Designing a nanobody against an archaeal response regulator receiver protein

The surface covered by this nanobody was a mostly helical patch on a response regulator receiver protein from Archaea. Methionine, valine, alanine and tyrosine offered nonpolar packing there, among charged glutamates and lysines. All structures and outcomes described here came from model predictions, not from experiments.

Target sequence: MGIKILLVDDNEELLKLYSIFLKRYEVITAKNGKEGVELYMKYNPDLVIMDIKMPVMDGIEATKAIKEYDKDAKIIGATAYHDKYAEKMLEAGALVVMKKPFKYREILDLIEKYI

Starting nanobody: QVQLVESGGALVQPGGSLRLSCAASGFTYRIRNARWYRQAPGKEREWVAAILVGYGITTYEDSVKGRFTISRDDARNTVYLQMNSLKPEDTAVYYCAAKLRRSGAPPGSSRLFPHWGQGTQVTVSS

Predicted structure:
Amino acid sequence: MGIKILLVDDNEELLKLYSIFLKRYEVITAKNGKEGVELYMKYNPDLVIMDIKMPVMDGIEATKAIKEYDKDAKIIGATAYHDKYAEKMLEAGALVVMKKPFKYREILDLIEKYI
Amino acid sequence: QVQLVESGGALVQPGGSLRLSCAASGFTYRIRNARWYRQAPGKEREWVAAILVGYGITTYEDSVKGRFTISRDDARNTVYLQMNSLKPEDTAVYYCAAKLRRSGAPPGSSRLFPHWGQGTQVTVSS
Repeated sequence: MGIKILLVDDNEELLKLYSIFLKRYEVITAKNGKEGVELYMKYNPDLVIMDIKMPVMDGIEATKAIKEYDKDAKIIGATAYHDKYAEKMLEAGALVVMKKPFKYREILDLIEKYI
Repeated sequence: QVQLVESGGALVQPGGSLRLSCAASGFTYRIRNARWYRQAPGKEREWVAAILVGYGITTYEDSVKGRFTISRDDARNTVYLQMNSLKPEDTAVYYCAAKLRRSGAPPGSSRLFPHWGQGTQVTVSS
């Protein structure tokens, strides 16, 4: 019984770091919102950590798409910016929006809270 | 009542092509997202492809990627699976599964109804 976490962020270094932090879980990574939606549909992860500002498809649009596909999807917004994008991400269906980067304990606690 | 009806299954030689159809019968419900599954004899049903209609996003199981294409014709309320370069391991009963919305219902305020079709046989013989 493995928990699947989908990490969606265009920062390759953060994806690599978080994958190491979260190696107790099955971690799937995506580099933009469209890839994130595709991988959600393919793997049906238990939790998504979704960066907001990304090329191709941003996190707000990706969150809307995933929620249309699966209304029960659990999506956490992640942003370096703490402004109006957070409100739009919550309106799109995210559970919460958190400031990145996450420290080791922060991302573990976050996942444990919402899975 | 609504039914999903698969069609287009046939016997075909390796390397051949088929196009499967999955249509929602009746006027009441529209296909909003859809998936194709397949089940070979003695095996568990496996996911093949999915489409999210409003965003034009598709995804595929690895062994069919590049050979199969899922698509939607909204006017006919029908989802297709175009299967090219067929191989004997593609032999299976193919099932459509979809979430449906009542026609005319506003997005976000209506139920999505999961539903399965009856299946259509695809046989690829050498």

Numbering runs sequentially along each chain, not by an antibody scheme. Initially, the binder's CDR1 loop met target E68 and Y69, CDR2 covered the area around target M41 and A65, and framework residues W47 and D62 met target K42. Each trial mutated the best binder so far, called the incumbent.

Trial 1 made I51->F/L52->S/T58->H in CDR2. L52 had packed against target M41, A65, E68 and Y69, while I51 grazed target M41 and T58 target E38. The mutations were predicted to disfavor complex formation severely. No reliable pose emerged, perhaps because a small, polar serine could not cover the surface that leucine had.

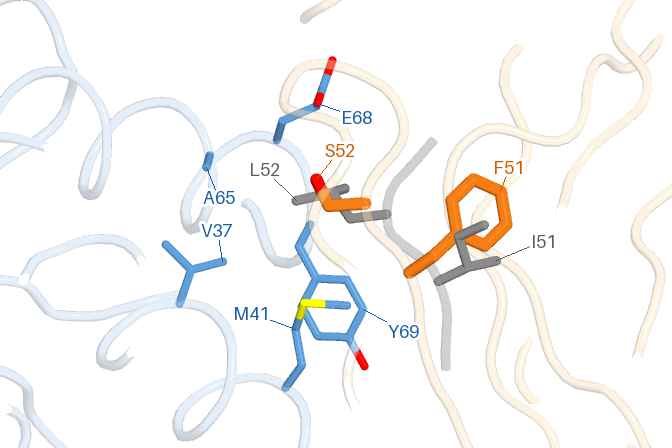
Binder L52->S/I51->F near target M41, A65 and Y69, with old side chains gray, new ones orange and target residues blue. Here and below, any dashes link polar atoms that lie close in one sampled model; the text follows the consensus of the predictions, so the two can differ.

Trial 2 made R32->V/S103->A. R32 in CDR1 had formed a salt bridge with target E68, and S103 in CDR3 had no stable contact. Carrying these mutations, the binder was predicted to bind better, and it became the incumbent. V32 packed against target E68, and binder N33 gained a hydrogen bond to the backbone of target Y69. Exposed salt bridges often contribute little because water competes for both charges, so this one may have been dispensable.

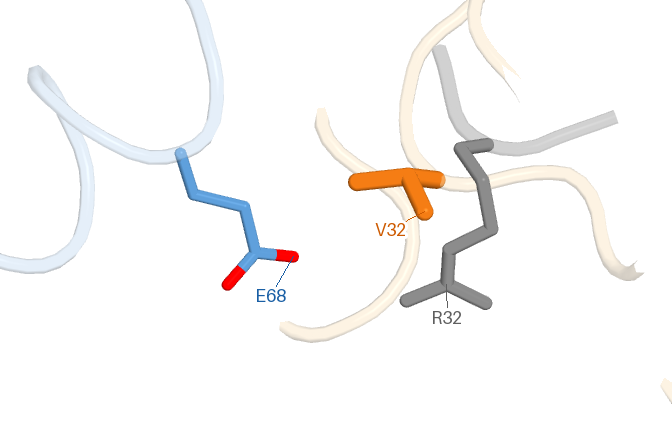
Binder R32->V beside target E68.

Trial 3 made N33->H/L52->N/L112->I. N33 had packed and hydrogen-bonded with target Y69, L52 had covered the patch around target M41 and A65, and L112 in CDR3 had brushed target E68. This variant was predicted to be a far weaker binder than the incumbent. It could not be placed confidently, plausibly because burying asparagine's amide on a nonpolar patch is costly.

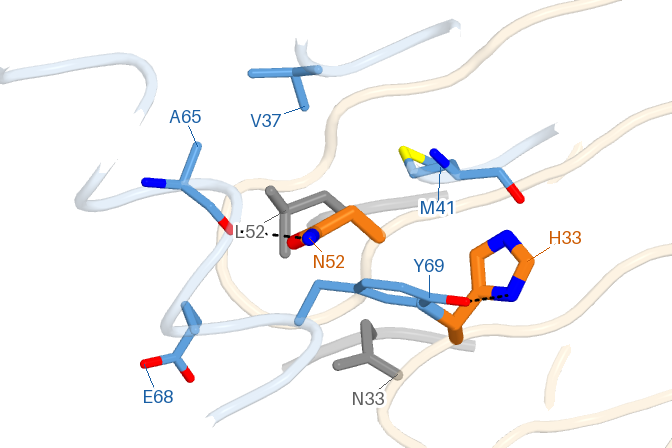
Binder L52->N/N33->H near target M41, A65 and Y69.

Trial 4 made A50->K/T58->I/T59->K in CDR2. A50 had grazed target M41 and Y69, and T58 target E38. T59 had packed against target E38, M41 and K42 and hydrogen-bonded to the E38 backbone. The predicted effect was much weaker binding. The pose was uncertain, and two long, positive lysines may have crowded the interface or repelled target K42.

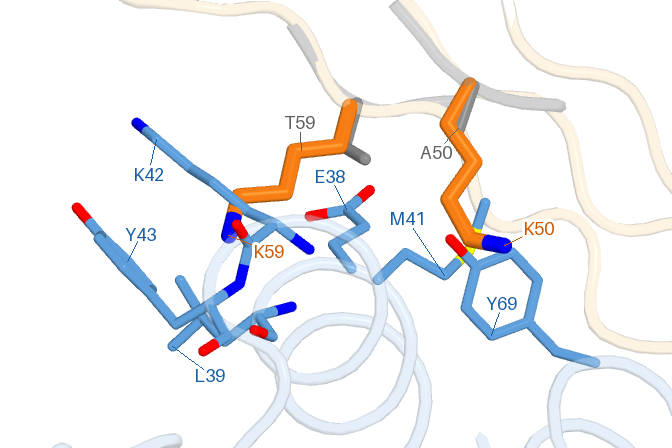
Binder T59->K/A50->K, laid onto the incumbent's pose, near target E38, M41, K42 and Y69.

Trial 5 made T28->G/V32->R/L52->N. T28 in CDR1 had no lasting contact, V32 had rested on target E68, and L52 on target M41, A65, E68 and Y69. The set was modelled as very detrimental to binding. No dependable pose resulted, as with the earlier asparagine at 52, again suggesting that the leucine mattered.

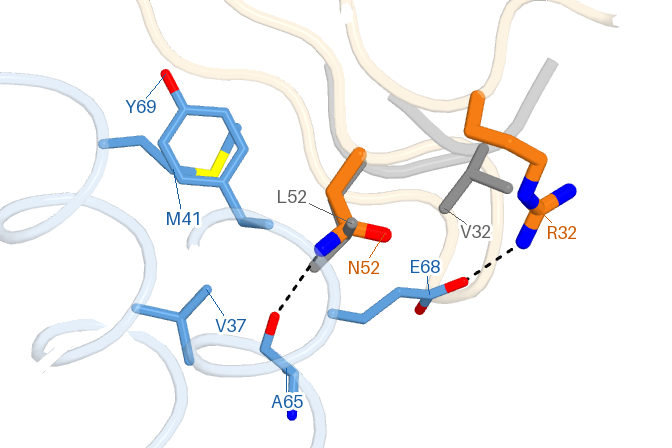
Binder L52->N/V32->R near target M41, A65 and E68.

Trial 6 made R35->Y/R101->F/L112->T. R35 in CDR1 had lightly touched target Y69. In CDR3, R101 had formed a salt bridge with target E68, which L112 grazed. These mutations were computed to disfavor complex formation strongly. No convincing complex was found, and either the removed salt bridge or the new aromatic bulk could have been responsible.

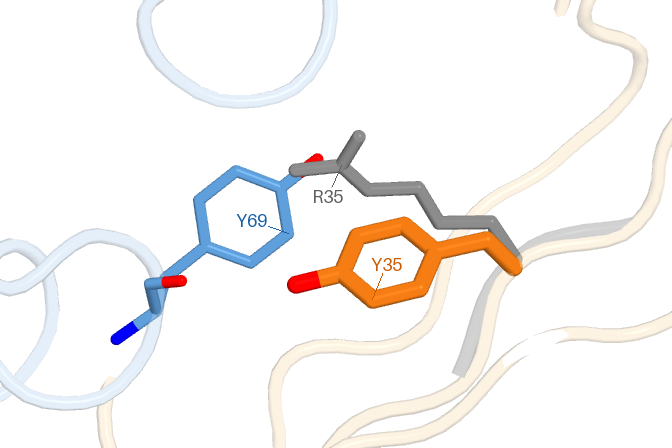
Binder R35->Y, laid onto the incumbent's pose, beside target Y69.

Trial 7 made I51->N/Y55->L in CDR2. I51 had brushed target M41, and Y55 had lain against target E61 and A65. With this pair, the binder was greatly impaired in predicted binding. Its placement was unresolved. Leucine may have replaced the broad ring poorly, or asparagine may have unsettled the loop.

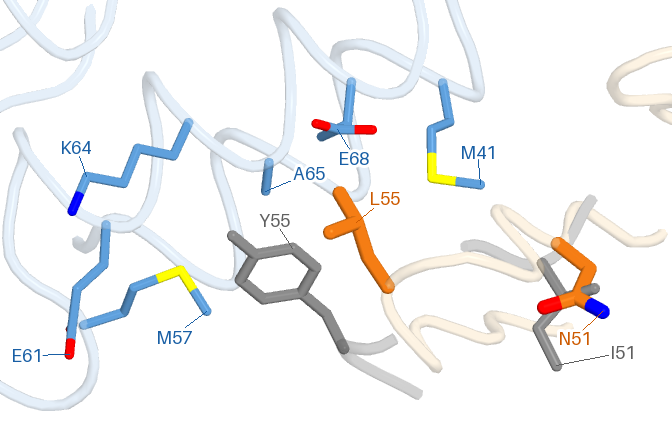
Binder Y55->L/I51->N near target M41, E61 and A65.

Trial 8 made N33->W/T59->E. N33 had engaged target Y69, and T59 target E38, M41 and K42, each with a hydrogen bond to the target backbone. The variant was modelled as a weaker binder than the incumbent. W33 kept both interactions with Y69. E59 packed and formed a salt bridge with K42 but left E38 and M41, so the new charge pair apparently did not repay the loss.

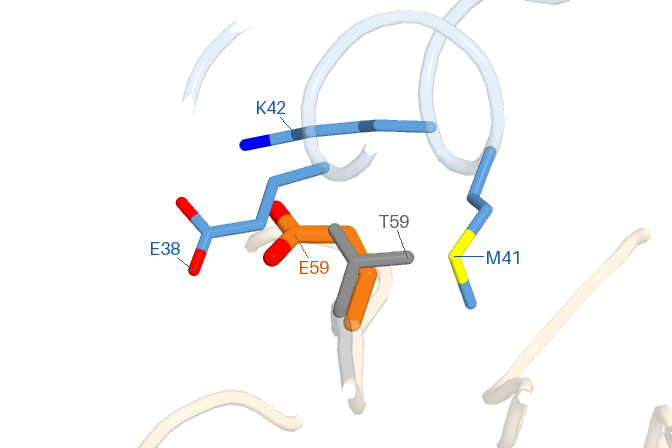
Binder T59->E near target E38, M41 and K42.

Trial 9 made N33->L/L100->F/P114->G. N33 had packed against target Y69 and bonded to its backbone, while the two CDR3 residues had no stable contact. The predicted effect was stronger binding, and this variant became the incumbent. L33 kept the packing without the bond, and F100 and G114 still lacked steady contacts. Binder Y55 and I57 both reached target M57, and I57 also reached target K34. Binder L52 left target E68, and T59 lost its hydrogen bond. Broader nonpolar packing may have outweighed these losses, though no single mutation could be credited.

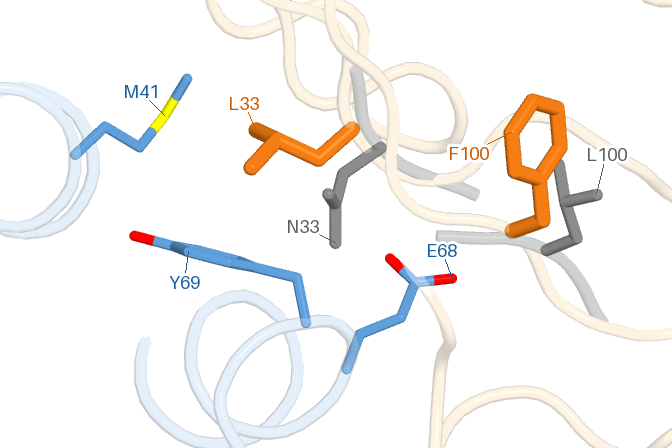
Binder N33->L/L100->F with target M41, E68 and Y69.

Trial 10 made V32->R/L33->N/S110->G. V32 had packed against target E68 and L33 against target Y69, while S110 in CDR3 grazed target K71. The set was predicted to be detrimental to binding. R32 regained its salt bridge, N33 bonded to the E68 backbone, and binder R35 bonded to Y69. However, Y55 and I57 left target M57, and L112 left target Y69, suggesting that this packing was worth more than the added polar contacts.

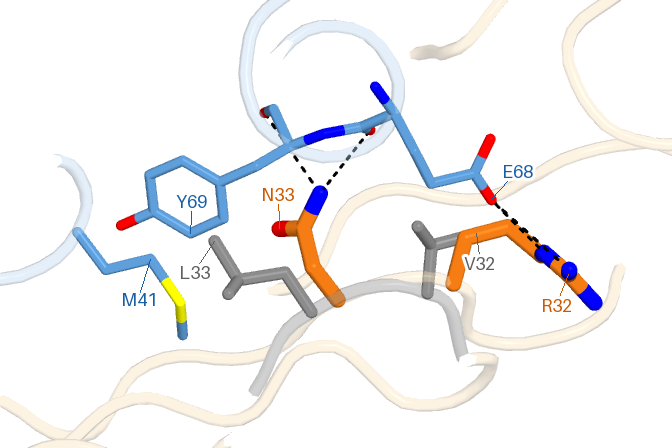
Binder L33->N/V32->R near target E68 and Y69.

Trial 11 made T28->D/L33->N/V53->I. L33 had rested on target Y69, whereas T28 and the CDR2 residue V53 had no persistent contact. As modelled, the mutations disfavored complex formation. Binder N33 and R35 again formed hydrogen bonds, while CDR2 lost its packing against target M57 and K34. Both returns to asparagine thus accompanied the loss of M57, hinting that position 33 influenced how CDR2 sat.

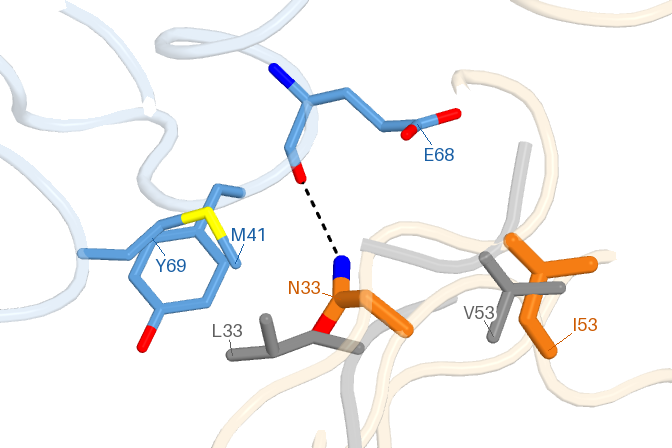
Binder L33->N/V53->I with target M41, E68 and Y69.

Trial 12 made I51->L/T58->S/T59->A. I51 had grazed target M41, T58 had grazed target E38, and T59 had packed against both. Carrying these changes, the binder was impaired in predicted binding. A59 kept both partners, and L51 and S58 remained marginal, so the contacts did not explain the decline.

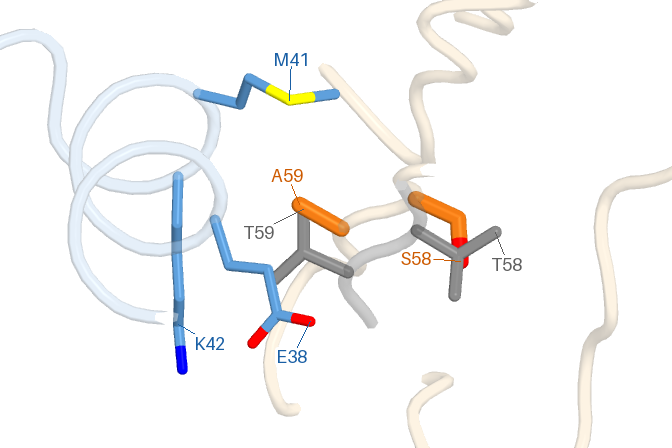
Binder T59->A/T58->S near target E38, M41 and K42.

Trial 13 made L52->F/T58->Y/S110->E. L52 had sat against target M41, A65 and Y69, with T58 brushing target E38 and S110 target K71. This variant was computed to be a far weaker binder than the incumbent. It lacked a trustworthy pose. Phenylalanine is also nonpolar, so shape may have mattered at 52, although the other mutations could have been responsible.

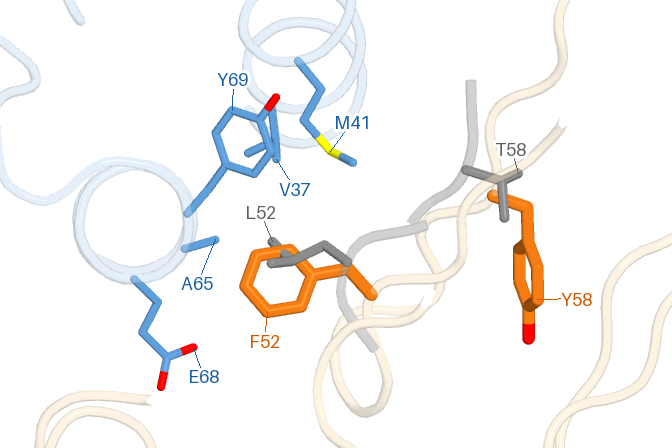
Binder L52->F/T58->Y near target M41, A65 and Y69.

Trial 14 made I57->N/T58->N. Binder I57 had packed against target K34, V37, E38 and M57, and T58 had just reached E38. The predicted effect was much weaker binding. No clear pose emerged, probably in part because a polar amide suited the target's valine and methionine poorly.

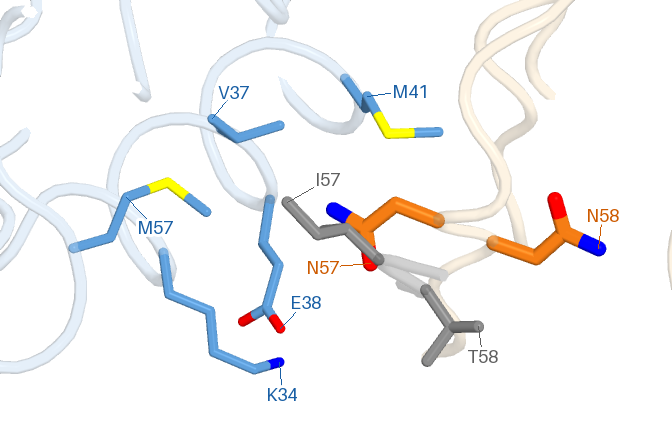
Binder I57->N/T58->N near target K34, V37, E38 and M57.

Trial 15 made R35->Y/L52->H. R35 had skimmed target M41 and Y69, while L52 had packed against both and against target A65. The pair was computed to be highly detrimental to binding. The complex could not be modelled with confidence, and histidine's polar ring may have fitted badly in leucine's place.

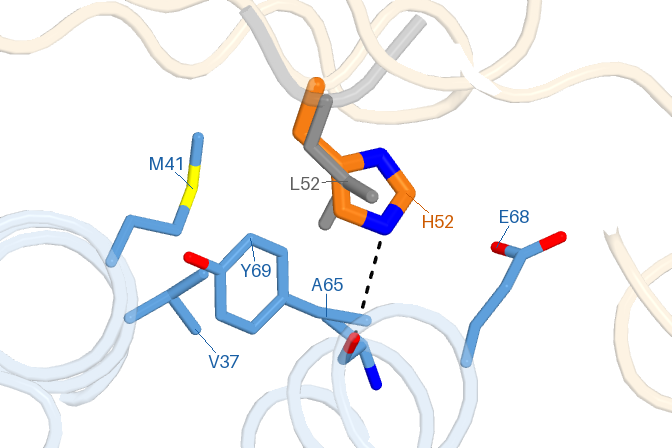
Binder L52->H near target M41, A65 and Y69.

Trial 16 made L52->H/Y55->S/L112->R. L52 had covered target M41, A65 and Y69, and L112 had also rested on Y69. Y55 had packed against target M57, E61 and A65 and hydrogen-bonded to E61. The mutations were predicted to disfavor complex formation heavily. No reliable pose remained, plausibly because three packing residues became more polar together.

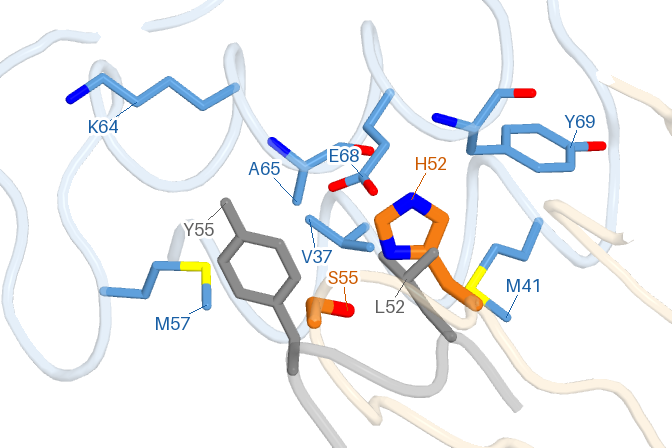
Binder L52->H/Y55->S near target M41, M57, A65 and Y69.

Trial 17 made L52->M/Y55->H/I57->D. The old residues had together covered target K34, V37, E38, M41, M57, E61, A65 and Y69. With these replacements, the binder was severely impaired in predicted binding and had no confident placement. Aspartate may have been repelled by target E38, but the contributions of the three mutations could not be separated.

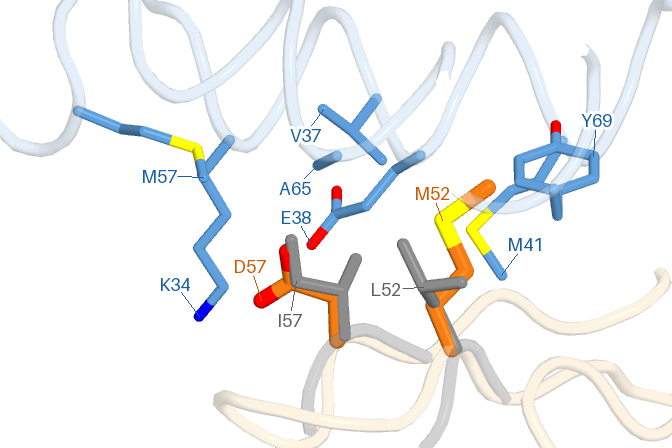
Binder L52->M/I57->D, laid onto the incumbent's pose, near target V37, E38, M41 and M57.

Trial 18 made T58->N/S110->Y. T58 had only brushed target E38, and S110 target K71. The variant was predicted to be a much weaker binder than the incumbent. N58 stayed marginal, while Y110 packed against target E68 and bonded to its backbone. Binder R35 engaged target Y69 and I57 gained target M41, but Y55 and I57 left target M57, and L112 left Y69. The new contacts may have come at the price of a poorer overall fit.

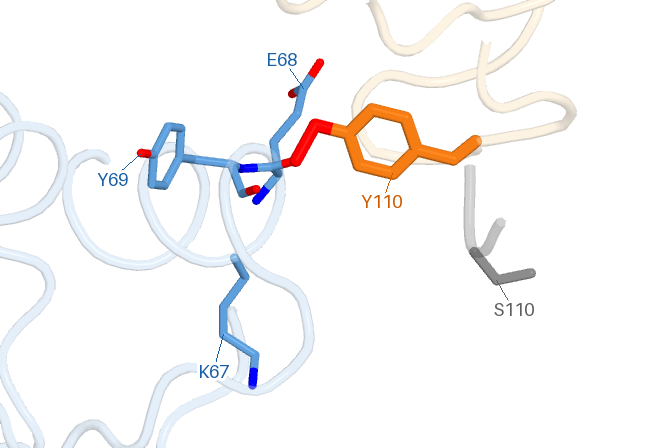
Binder S110->Y near target K67, E68 and Y69, with the incumbent laid onto the new pose.

The best design overall came from trial 9 and carried R32->V/N33->L/L100->F/S103->A/P114->G. It was predicted to bind far better than the start, with moderate confidence in the modelled interface.

Final nanobody: QVQLVESGGALVQPGGSLRLSCAASGFTYRIVLARWYRQAPGKEREWVAAILVGYGITTYEDSVKGRFTISRDDARNTVYLQMNSLKPEDTAVYYCAAKFRRAGAPPGSSRLFGHWGQGTQVTVSS

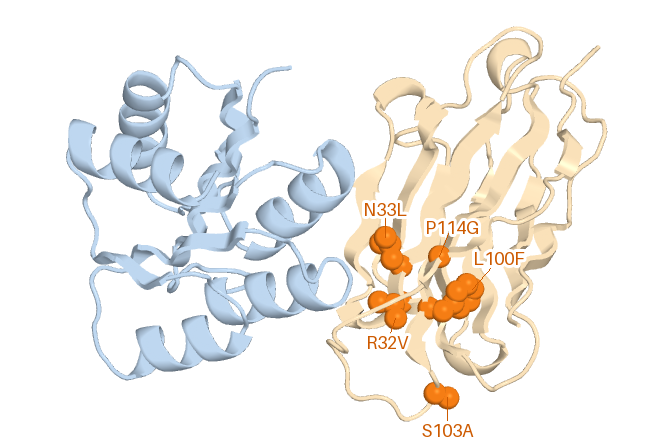
The final complex, with the target pale blue, the binder pale orange and side chains that differ from the start as orange spheres.

For this target, the predictions favored an interface carried by CDR2 packing. Binder position 52 suited leucine, against target M41, A65 and Y69. Position 55 suited tyrosine, which covered target M57 and A65 and hydrogen-bonded to target E61. Position 57 suited a branched nonpolar side chain near target V37 and M57, and position 59 a compact threonine against target E38 and M41. Around this core, the favored design placed nonpolar V32 on target E68 and L33 and L112 on target Y69. Framework W47 and D62 held target K42 but were never varied.

The predictions argued against polar replacements at 52 and 57, smaller residues at 55, charges at 59, and new hydrogen bonds or salt bridges gained at the expense of packing. Even the lightly contacting positions 51 and 58 were changed only in variants that fared worse. Since every trial combined mutations, these preferences for individual positions remained inferences.